Scientist: The target is dCTP deaminase from Chloroflexota, possibly just one domain of it.

Target sequence: MAILSDQEIWFLIQSVRLKIDPIPEQEAVSPSAIDLTLGSSFRVFEEIEEDNDSAVTLSIDTRQSGRVMDALERYSTTEVIQDGGSLELKPGRFALAWTREHITLPNFLAARVEGRSTAARVGLSVHQSAPTVHSTFSGRLQLEMTNAGPFTIQLFPGQTICQLILETMSLPALNPLQSVHQSR

Starting minibinder sequence: SEEYFKRLLREKFIASEKDLDEFLSFIRSISDESIFNIRKLFVRQVSSPKKIPLKDFLQRLKEEVARQ

The two are predicted to dock like this:
């Protein structure tokens, strides 16, 4: 099991086994990773206030996926940022985003999403505890972004936002990833 | 992109434009298992200081795929 080098990445891209749409520019493929860019769609959360006329529902049982989905629907909205615009992520705030690139992994690759050091130094994370991109994944990568720093961070569609580290599996995956676990 | 990869191939192999197109067509046509198995042969060859004809390398890959 090994991290793919730039030569292997290009070989697998050009053989169409590692599918990335749009295909990365030459400069996006580093010696051991692929830079990915931020898409235009965000899911942003409002500040949650207690409501005296209803049960306070400031807690979520994450074992219940319907409860998680209800909270997303109730307390967040989808925003699409036009080219040239930005989303402001204030200190302590959380947002969902997606890569511009659609990624499809063959059954012999898996990957990990990692942040970039310059953004991390001002408190931006791009994943919570779930950096894994499973073998056979097909979709845009969902980014779970948090600003733990003291500054408002501007997020621009098209900026380089994360890197994808690809790894060979010891054996190809037997079962493809179920559609409920795919991201678009 | 494809032109960058073709440039890499021209730097590492003796190749005509036809040879490049045939190589790309081949690696796009074989199974995922075959790609998984031959990728190390590609990396080893392009890391070598010795240039060989791309068609000879392609023949070697075809033989390796046929043995699988």
């Amino acid at each position: 099991m090994a991290i793919l080098s730039d030569q292997e990445i290009w070989f697998l891209i050009q053989s169409v086994r590692l599918k990335i749409d749009p295909i990365p520019e030459q400069e996006a493929v580093s010696p051991s990773a692929i830079d990915l860019t931020l898409g235009s769609s965000f899911r942003v959360f409002e500040e949650i206030e207690e409501d005296n006329d209803s049960a306070v529902t400031l807690s979520i049982d994450t074992r219940q996926s319907g409860r998680v989905m209800d909270a997303l629907e109730r307390y967040s909205t989808t925003e699409v940022i036009q080219d040239g615009g930005s989303l402001e992520l204030k200190p302590g705030r959380f947002a969902l985003a997606w890569t511009r690139e659609h990624i499809t992994l063959p059954n012999f690759l898996a990957a990990r999403v990692e942040g970039r050091s310059t953004a991390a130094r001002v408190g931006l994370s791009v994943h919570q505890s779930a950096p894994t991109v499973h073998s056979t994944f097909s979709g845009r990568l969902q980014l779970e972004m948090t600003n733990a720093g003291p500054f408002t961070i501007q997020l621009f569609p098209g900026q380089t936002i994360c890197q994808l580290i690809l790894e060979t599996m010891s054996l190809p995956a037997l079962n493809p990833l179920q559609s409920v676990h795919q991201s678009r | 992109s494809e032109e960058y990869f073709k440039r890499l191939l021209r730097e590492k192999f003796i190749a005509s434009e036809k040879d490049l197109d045939e190589f790309l067509s081949f690696i796009r046509s074989i199974s995922d298992e075959s790609i998984f198995n031959i990728r190390k042969l590609f990396v080893r060859q392009v890391s070598s200081p010795k240039k060989i004809p791309l068609k000879d390398f392609l023949q070697r890959l075809k033989e390796e795929v046929a043995r699988q």

Colleague: Every structure and binding outcome here comes from computation, and none is measured.

Scientist: What's your best estimate for the binder with valine in place of Ile30 and phenylalanine in place of Ile35: stronger, weaker or unchanged binding?

Colleague: Stronger, by this estimate, so this variant becomes the parent sequence. Loop residue 30 hydrogen-bonds to the target's Arg17 through its backbone either way. In helix 3, Ile35 lies against the target's Phe11 and Arg17, while phenylalanine also reaches Leu12, Ser15 and Phe108. The larger ring probably fills this mostly hydrophobic patch better, though the replacements come together.

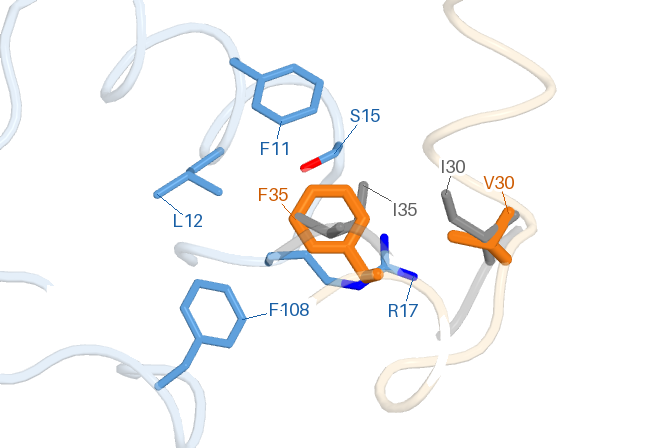
Phenylalanine in place of Ile35 and valine in place of Ile30, with target Phe11, Leu12, Ser15, Arg17 and Phe108; old side chains are gray, new ones orange and target residues blue. Dashes in these pictures mark polar contacts in a single prediction; a bond that most other predictions lack is treated as absent in the text.

Scientist: Tell me if tyrosine in place of Phe36, with alanine in place of Val43, compromises binding.

Colleague: Yes, predicted binding is compromised. Both sit in helix 3. Tyrosine keeps Phe36's packing against the target's Phe108 and Pro172 and adds a hydrogen bond to the Ser170 backbone. Alanine, however, hardly reaches the target's Glu8, where valine rests. That lost packing may be the cost.

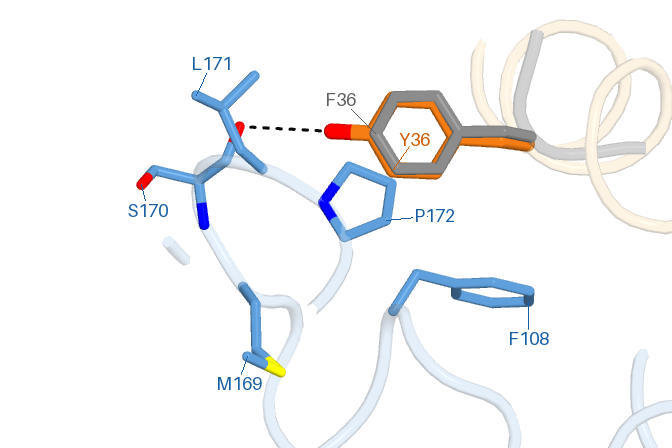
Tyrosine in place of Phe36, with target Phe108 and Met169 through Pro172.

Scientist: In the model, do leucine in place of Phe23 and serine in place of Phe42 tighten or loosen the complex?

Colleague: They loosen the modelled complex drastically. In the parent sequence, these rings from helices 2 and 3 both press on the target's Phe11. The variant has no reliable pose, so I can't describe its contacts. Smaller side chains plausibly leave Phe11 poorly covered, but either replacement could be responsible.

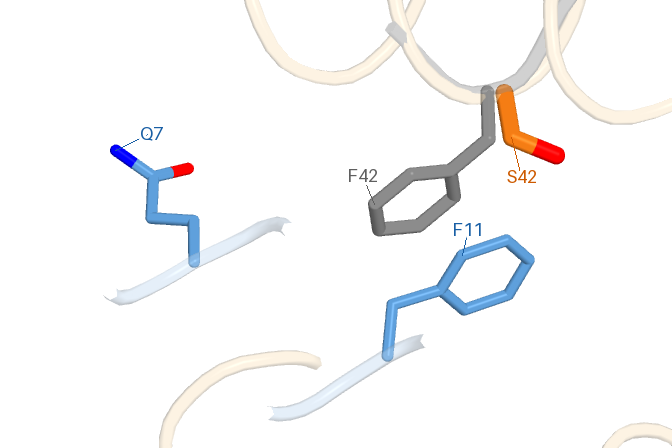
Serine in place of Phe42, with target Gln7 and Phe11.

Scientist: Do glutamate in place of Phe5 and arginine in place of Phe42 improve binding, or are they a liability?

Colleague: They're a predicted liability. Phe5, in helix 1, covers the target's Trp10, Phe11 and Gln14. In the variant the pose shifts: glutamate meets the target's Val16 and forms a salt bridge with Lys19, while arginine leaves Phe11 and only grazes Gln7. The binder's Tyr4 also abandons Trp10 and Gln26 for Lys19 and Ile20. Charged groups seem poor substitutes for rings on this aromatic surface.

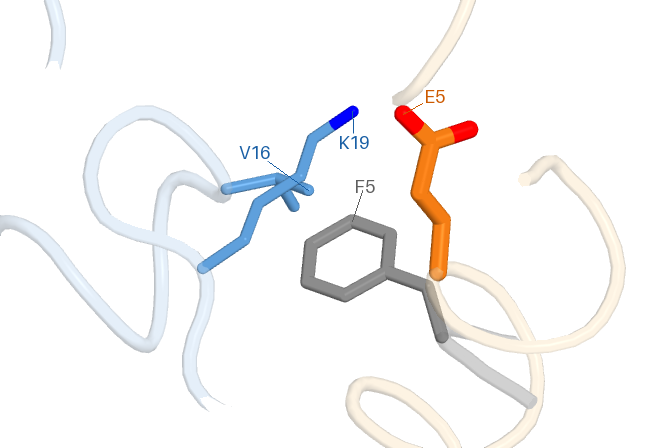
Glutamate in place of Phe5, with target Val16 and Lys19 and the old binder overlaid on the new pose.

Scientist: True or false: relative to the parent sequence, glutamine in place of Arg28 and tyrosine in place of Phe42 would favor binding.

Colleague: False; predicted binding is about the same, and the parent sequence stays. In helix 2, glutamine keeps Arg28's contact with the target's Ser15 and its hydrogen bond to the Gln14 backbone, losing the one to that side chain. Tyrosine still rests on the target's Phe11. Both seem to preserve what matters.

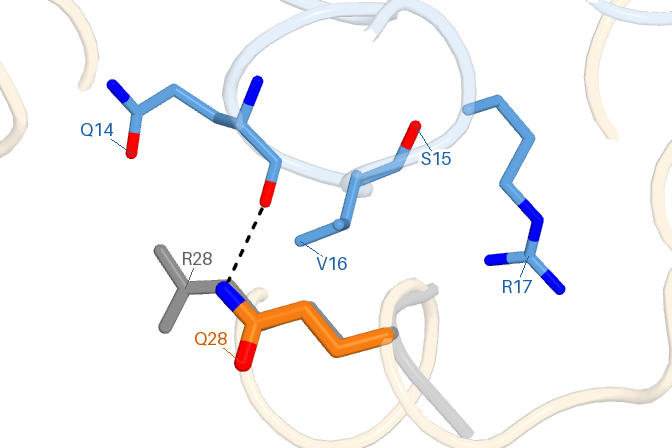
Glutamine in place of Arg28, with target Gln14, Ser15, Val16 and Arg17.

Scientist: Are leucine in place of Glu2 and proline in place of Phe42 bad news for binding?

Colleague: Yes, very bad news in the prediction. Leucine, in helix 1, settles against the target's Gln14, which glutamate only brushes. Proline still touches Phe11, but the binder's nearby Arg39 loses both its salt bridge to the target's Glu8 and its Phe11 contact. Proline lacks the backbone hydrogen a helix needs, so I suspect it disturbs helix 3.

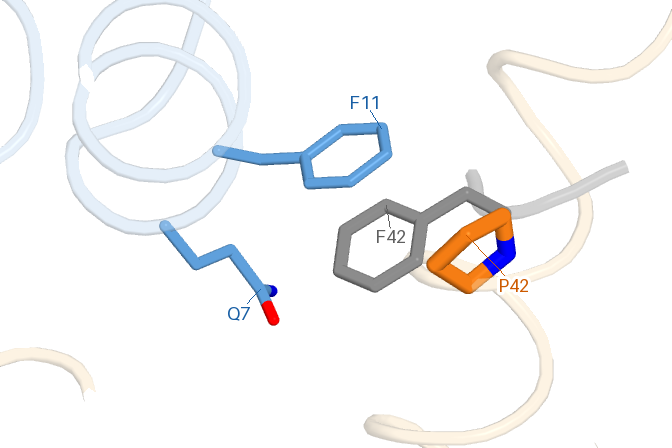
Proline in place of Phe42, with target Gln7 and Phe11.

Scientist: Would you estimate that methionine in place of Phe35 and tyrosine in place of Phe36 strengthen, weaken or preserve binding?

Colleague: They roughly preserve it, by this estimate, and neither is kept. Methionine reaches the same target residues as Phe35, suggesting a flexible hydrophobic chain can serve there. Tyrosine again bonds to the target's Ser170 backbone, while the binder's Ile27 and Val30 lose their backbone hydrogen bonds to Arg17. Tyr36 being tolerated here points toward Ala43 as the earlier problem.

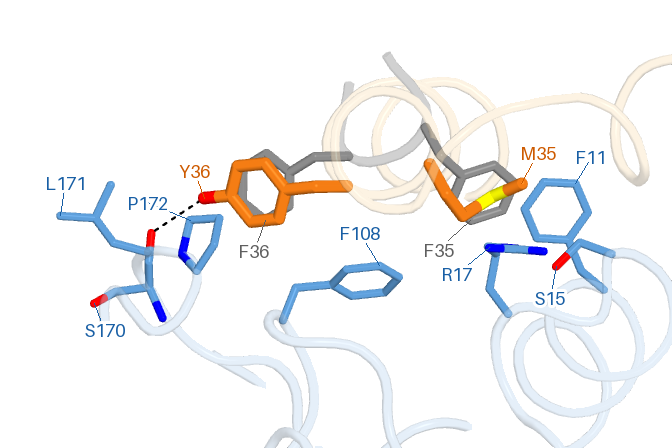
Methionine in place of Phe35 and tyrosine in place of Phe36, with target residues including Phe11, Arg17, Phe108 and Ser170.

Scientist: Tell me whether glutamate in place of Ser31, with proline in place of Phe35, compromises binding.

Colleague: It does, according to the prediction. Loop residue 31 only skims the target's Arg17 in either form. Proline holds none of Phe35's contacts steadily, and neighboring Phe36 lets go of the target's Phe108 and Pro172. The patch is probably left unfilled, and helix 3 may be distorted too.

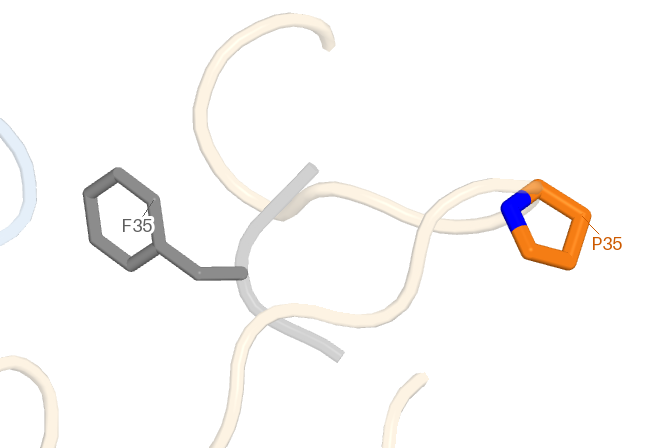
Proline in place of Phe35, with the old binder overlaid on the new pose and no target residue near enough to draw.

Scientist: Do methionine in place of Leu8 and glutamine in place of Phe35 tighten or loosen the modelled complex?

Colleague: They loosen it, as modelled. In helix 1, methionine lies against the target's Gln7 just as leucine does. Glutamine retains the target's Arg17 and Phe108 but loses Phe11, Leu12 and Ser15. A polar amide likely suits that oily patch less well than phenylalanine or methionine.

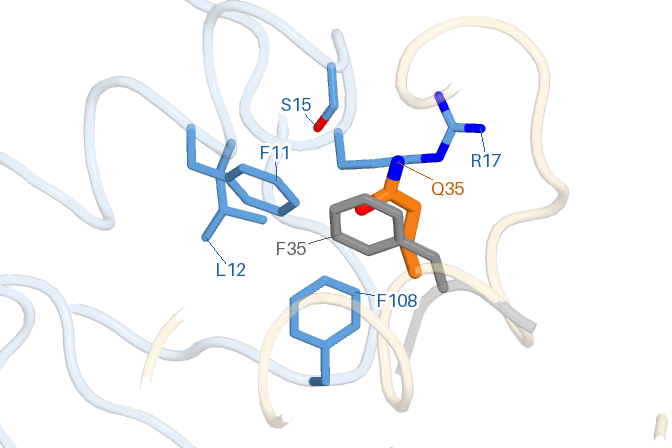
Glutamine in place of Phe35, with target Phe11, Leu12, Ser15, Arg17 and Phe108.

Scientist: Is methionine in place of Leu8, with tyrosine in place of Phe42, an improvement or a liability?

Colleague: It improves predicted binding, and both replacements enter the parent sequence. Methionine now extends beyond the target's Gln7 to Trp10, and tyrosine keeps a ring on Phe11. Sulfur-containing chains often pack well against aromatic rings, which may help. Still, each replacement has appeared with another partner without a gain, so neither earns sole credit.

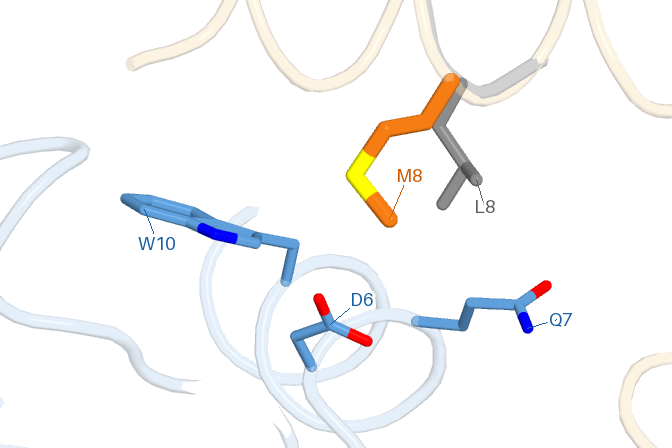
Methionine in place of Leu8, with target Asp6, Gln7 and Trp10.

Scientist: True or false: valine in place of Ile38 and glutamate in place of Lys50 would favor binding.

Colleague: False; computed binding is essentially unaffected, so neither is carried forward. Ile38, in helix 3, just grazes the target's Phe11, and the shorter valine has no lasting contact. Loop residue 50 makes none with either charge. Both appear peripheral to the interface.

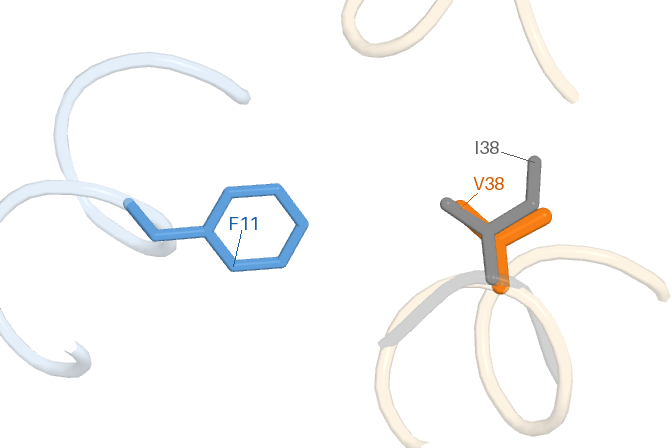
Valine in place of Ile38, with target Phe11.

Scientist: Are phenylalanine in place of Ser1 and arginine in place of Asp32 bad news?

Colleague: Yes, predicted binding falls sharply. At the binder's tip, phenylalanine only brushes the target's Trp10 and Gln14, as serine does. Asp32, in helix 3, forms a salt bridge with the target's Arg17, whereas arginine loses it and merely skims Asn107. Putting a positive charge near another is the likelier cause.

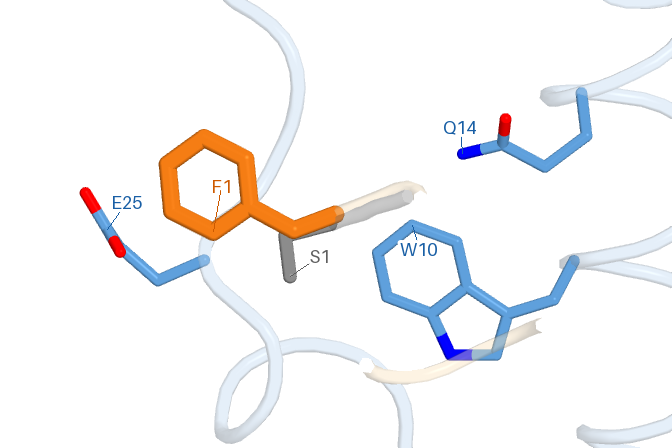
Phenylalanine in place of Ser1, with target Trp10, Gln14 and Glu25.

Scientist: What's your estimate for tyrosine in place of Arg39 and isoleucine in place of Arg60: stronger, weaker or unchanged binding?

Colleague: Stronger, by this estimate, making this the new parent sequence. In helix 3, Arg39 forms a salt bridge with the target's Glu8 and touches Phe11, Leu12 and Phe108. Tyrosine keeps those neighbors, hydrogen-bonds to Glu8, and packs against Glu8 and Thr168. The binder's Tyr42 also gains a hydrogen bond to the target's Gln7 backbone. A ring with a polar tip seems well matched to this mixed surface. Residue 60, in helix 4, has no steady target contact either way, though it could contribute indirectly.

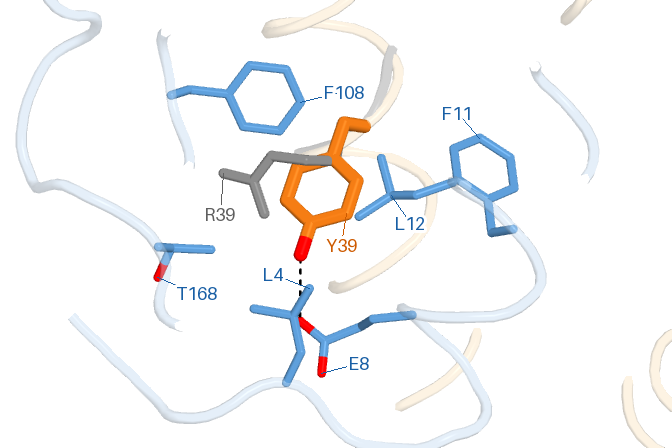
Tyrosine in place of Arg39, with target Leu4, Glu8, Phe11, Leu12, Phe108 and Thr168.

Scientist: Tell me if aspartate in place of Glu2 and phenylalanine in place of Tyr4 compromise binding.

Colleague: No, predicted binding is about the same, and the parent sequence stands. Both are in helix 1. Either acid at position 2 scarcely reaches the target's Gln14, and either ring at position 4 rests on Trp10 and Gln26. Tyr4's hydroxyl therefore looks dispensable.

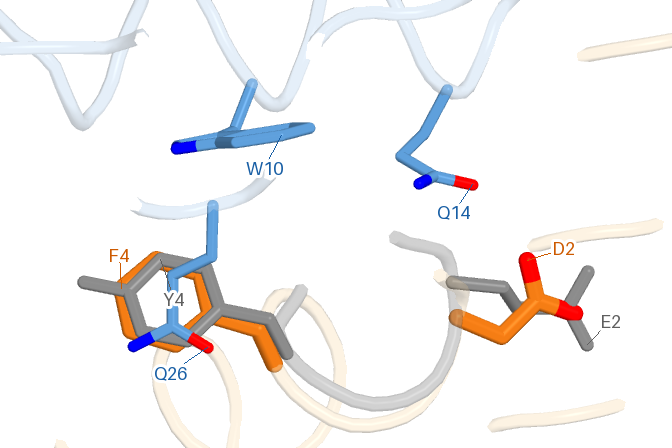
Phenylalanine in place of Tyr4 and aspartate in place of Glu2, with target Trp10, Gln14 and Gln26.

Scientist: Does histidine in place of both Phe35 and Tyr42 tighten or loosen the modelled complex?

Colleague: It loosens the modelled complex. His35 gains a hydrogen bond to the target's Ser15 and still touches Phe11 and Arg17, but loses Leu12 and Phe108. His42 stays on Phe11 without tyrosine's bond to the Gln7 backbone. These smaller, more polar rings probably cover the hydrophobic surface less well.

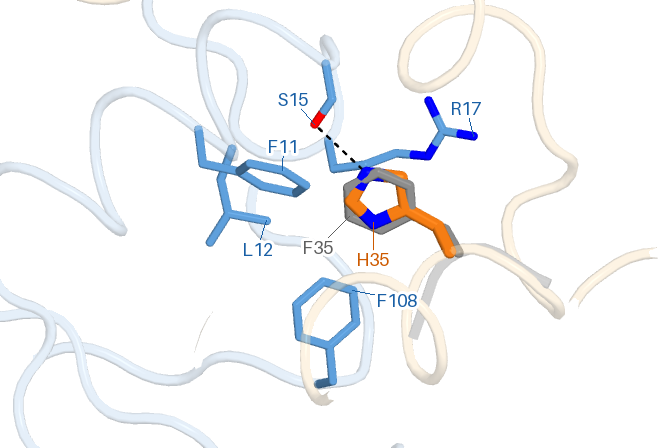
Histidine in place of Phe35, with target Phe11, Leu12, Ser15, Arg17 and Phe108.

Scientist: Which design comes out best overall?

Colleague: The one carrying Met8, Val30, Phe35, Tyr39, Tyr42 and Ile60. It is predicted to bind far better than the starting design, with a confidently modelled interface.

Final sequence: SEEYFKRMLREKFIASEKDLDEFLSFIRSVSDESFFNIYKLYVRQVSSPKKIPLKDFLQILKEEVARQ

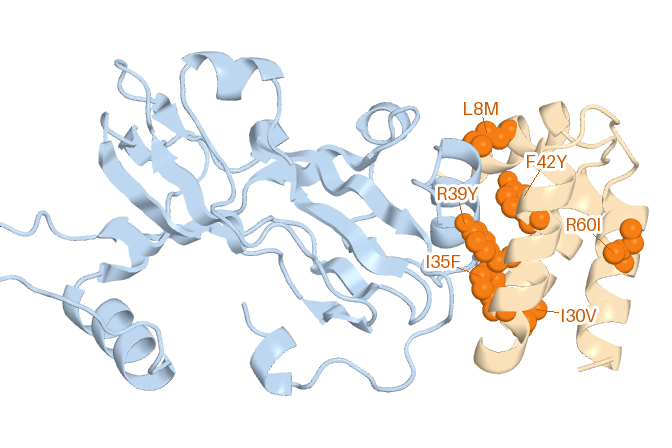
The whole final complex, with the target pale blue, the binder pale orange and side chains that differ from the start as orange spheres.

Scientist: What does this target want from a binder?

Colleague: Bearing in mind that the replacements come in pairs, the predictions favor hydrophobic cover around the target's Phe11: rings at binder positions 5, 23 and 42, and phenylalanine or methionine at 35, reaching Leu12 and Phe108. They favor a ring at 4 and methionine at 8 against the target's Trp10, and a ring at 36 against Phe108 and Pro172. At the polar edges, they favor the binder's Asp32 opposite the target's Arg17, and its Tyr39 and Val43 against Glu8.

They disfavor proline in helix 3, a positive charge at 32, and small or strongly polar side chains in the hydrophobic center. A new hydrogen bond or salt bridge doesn't appear to make up for lost packing there.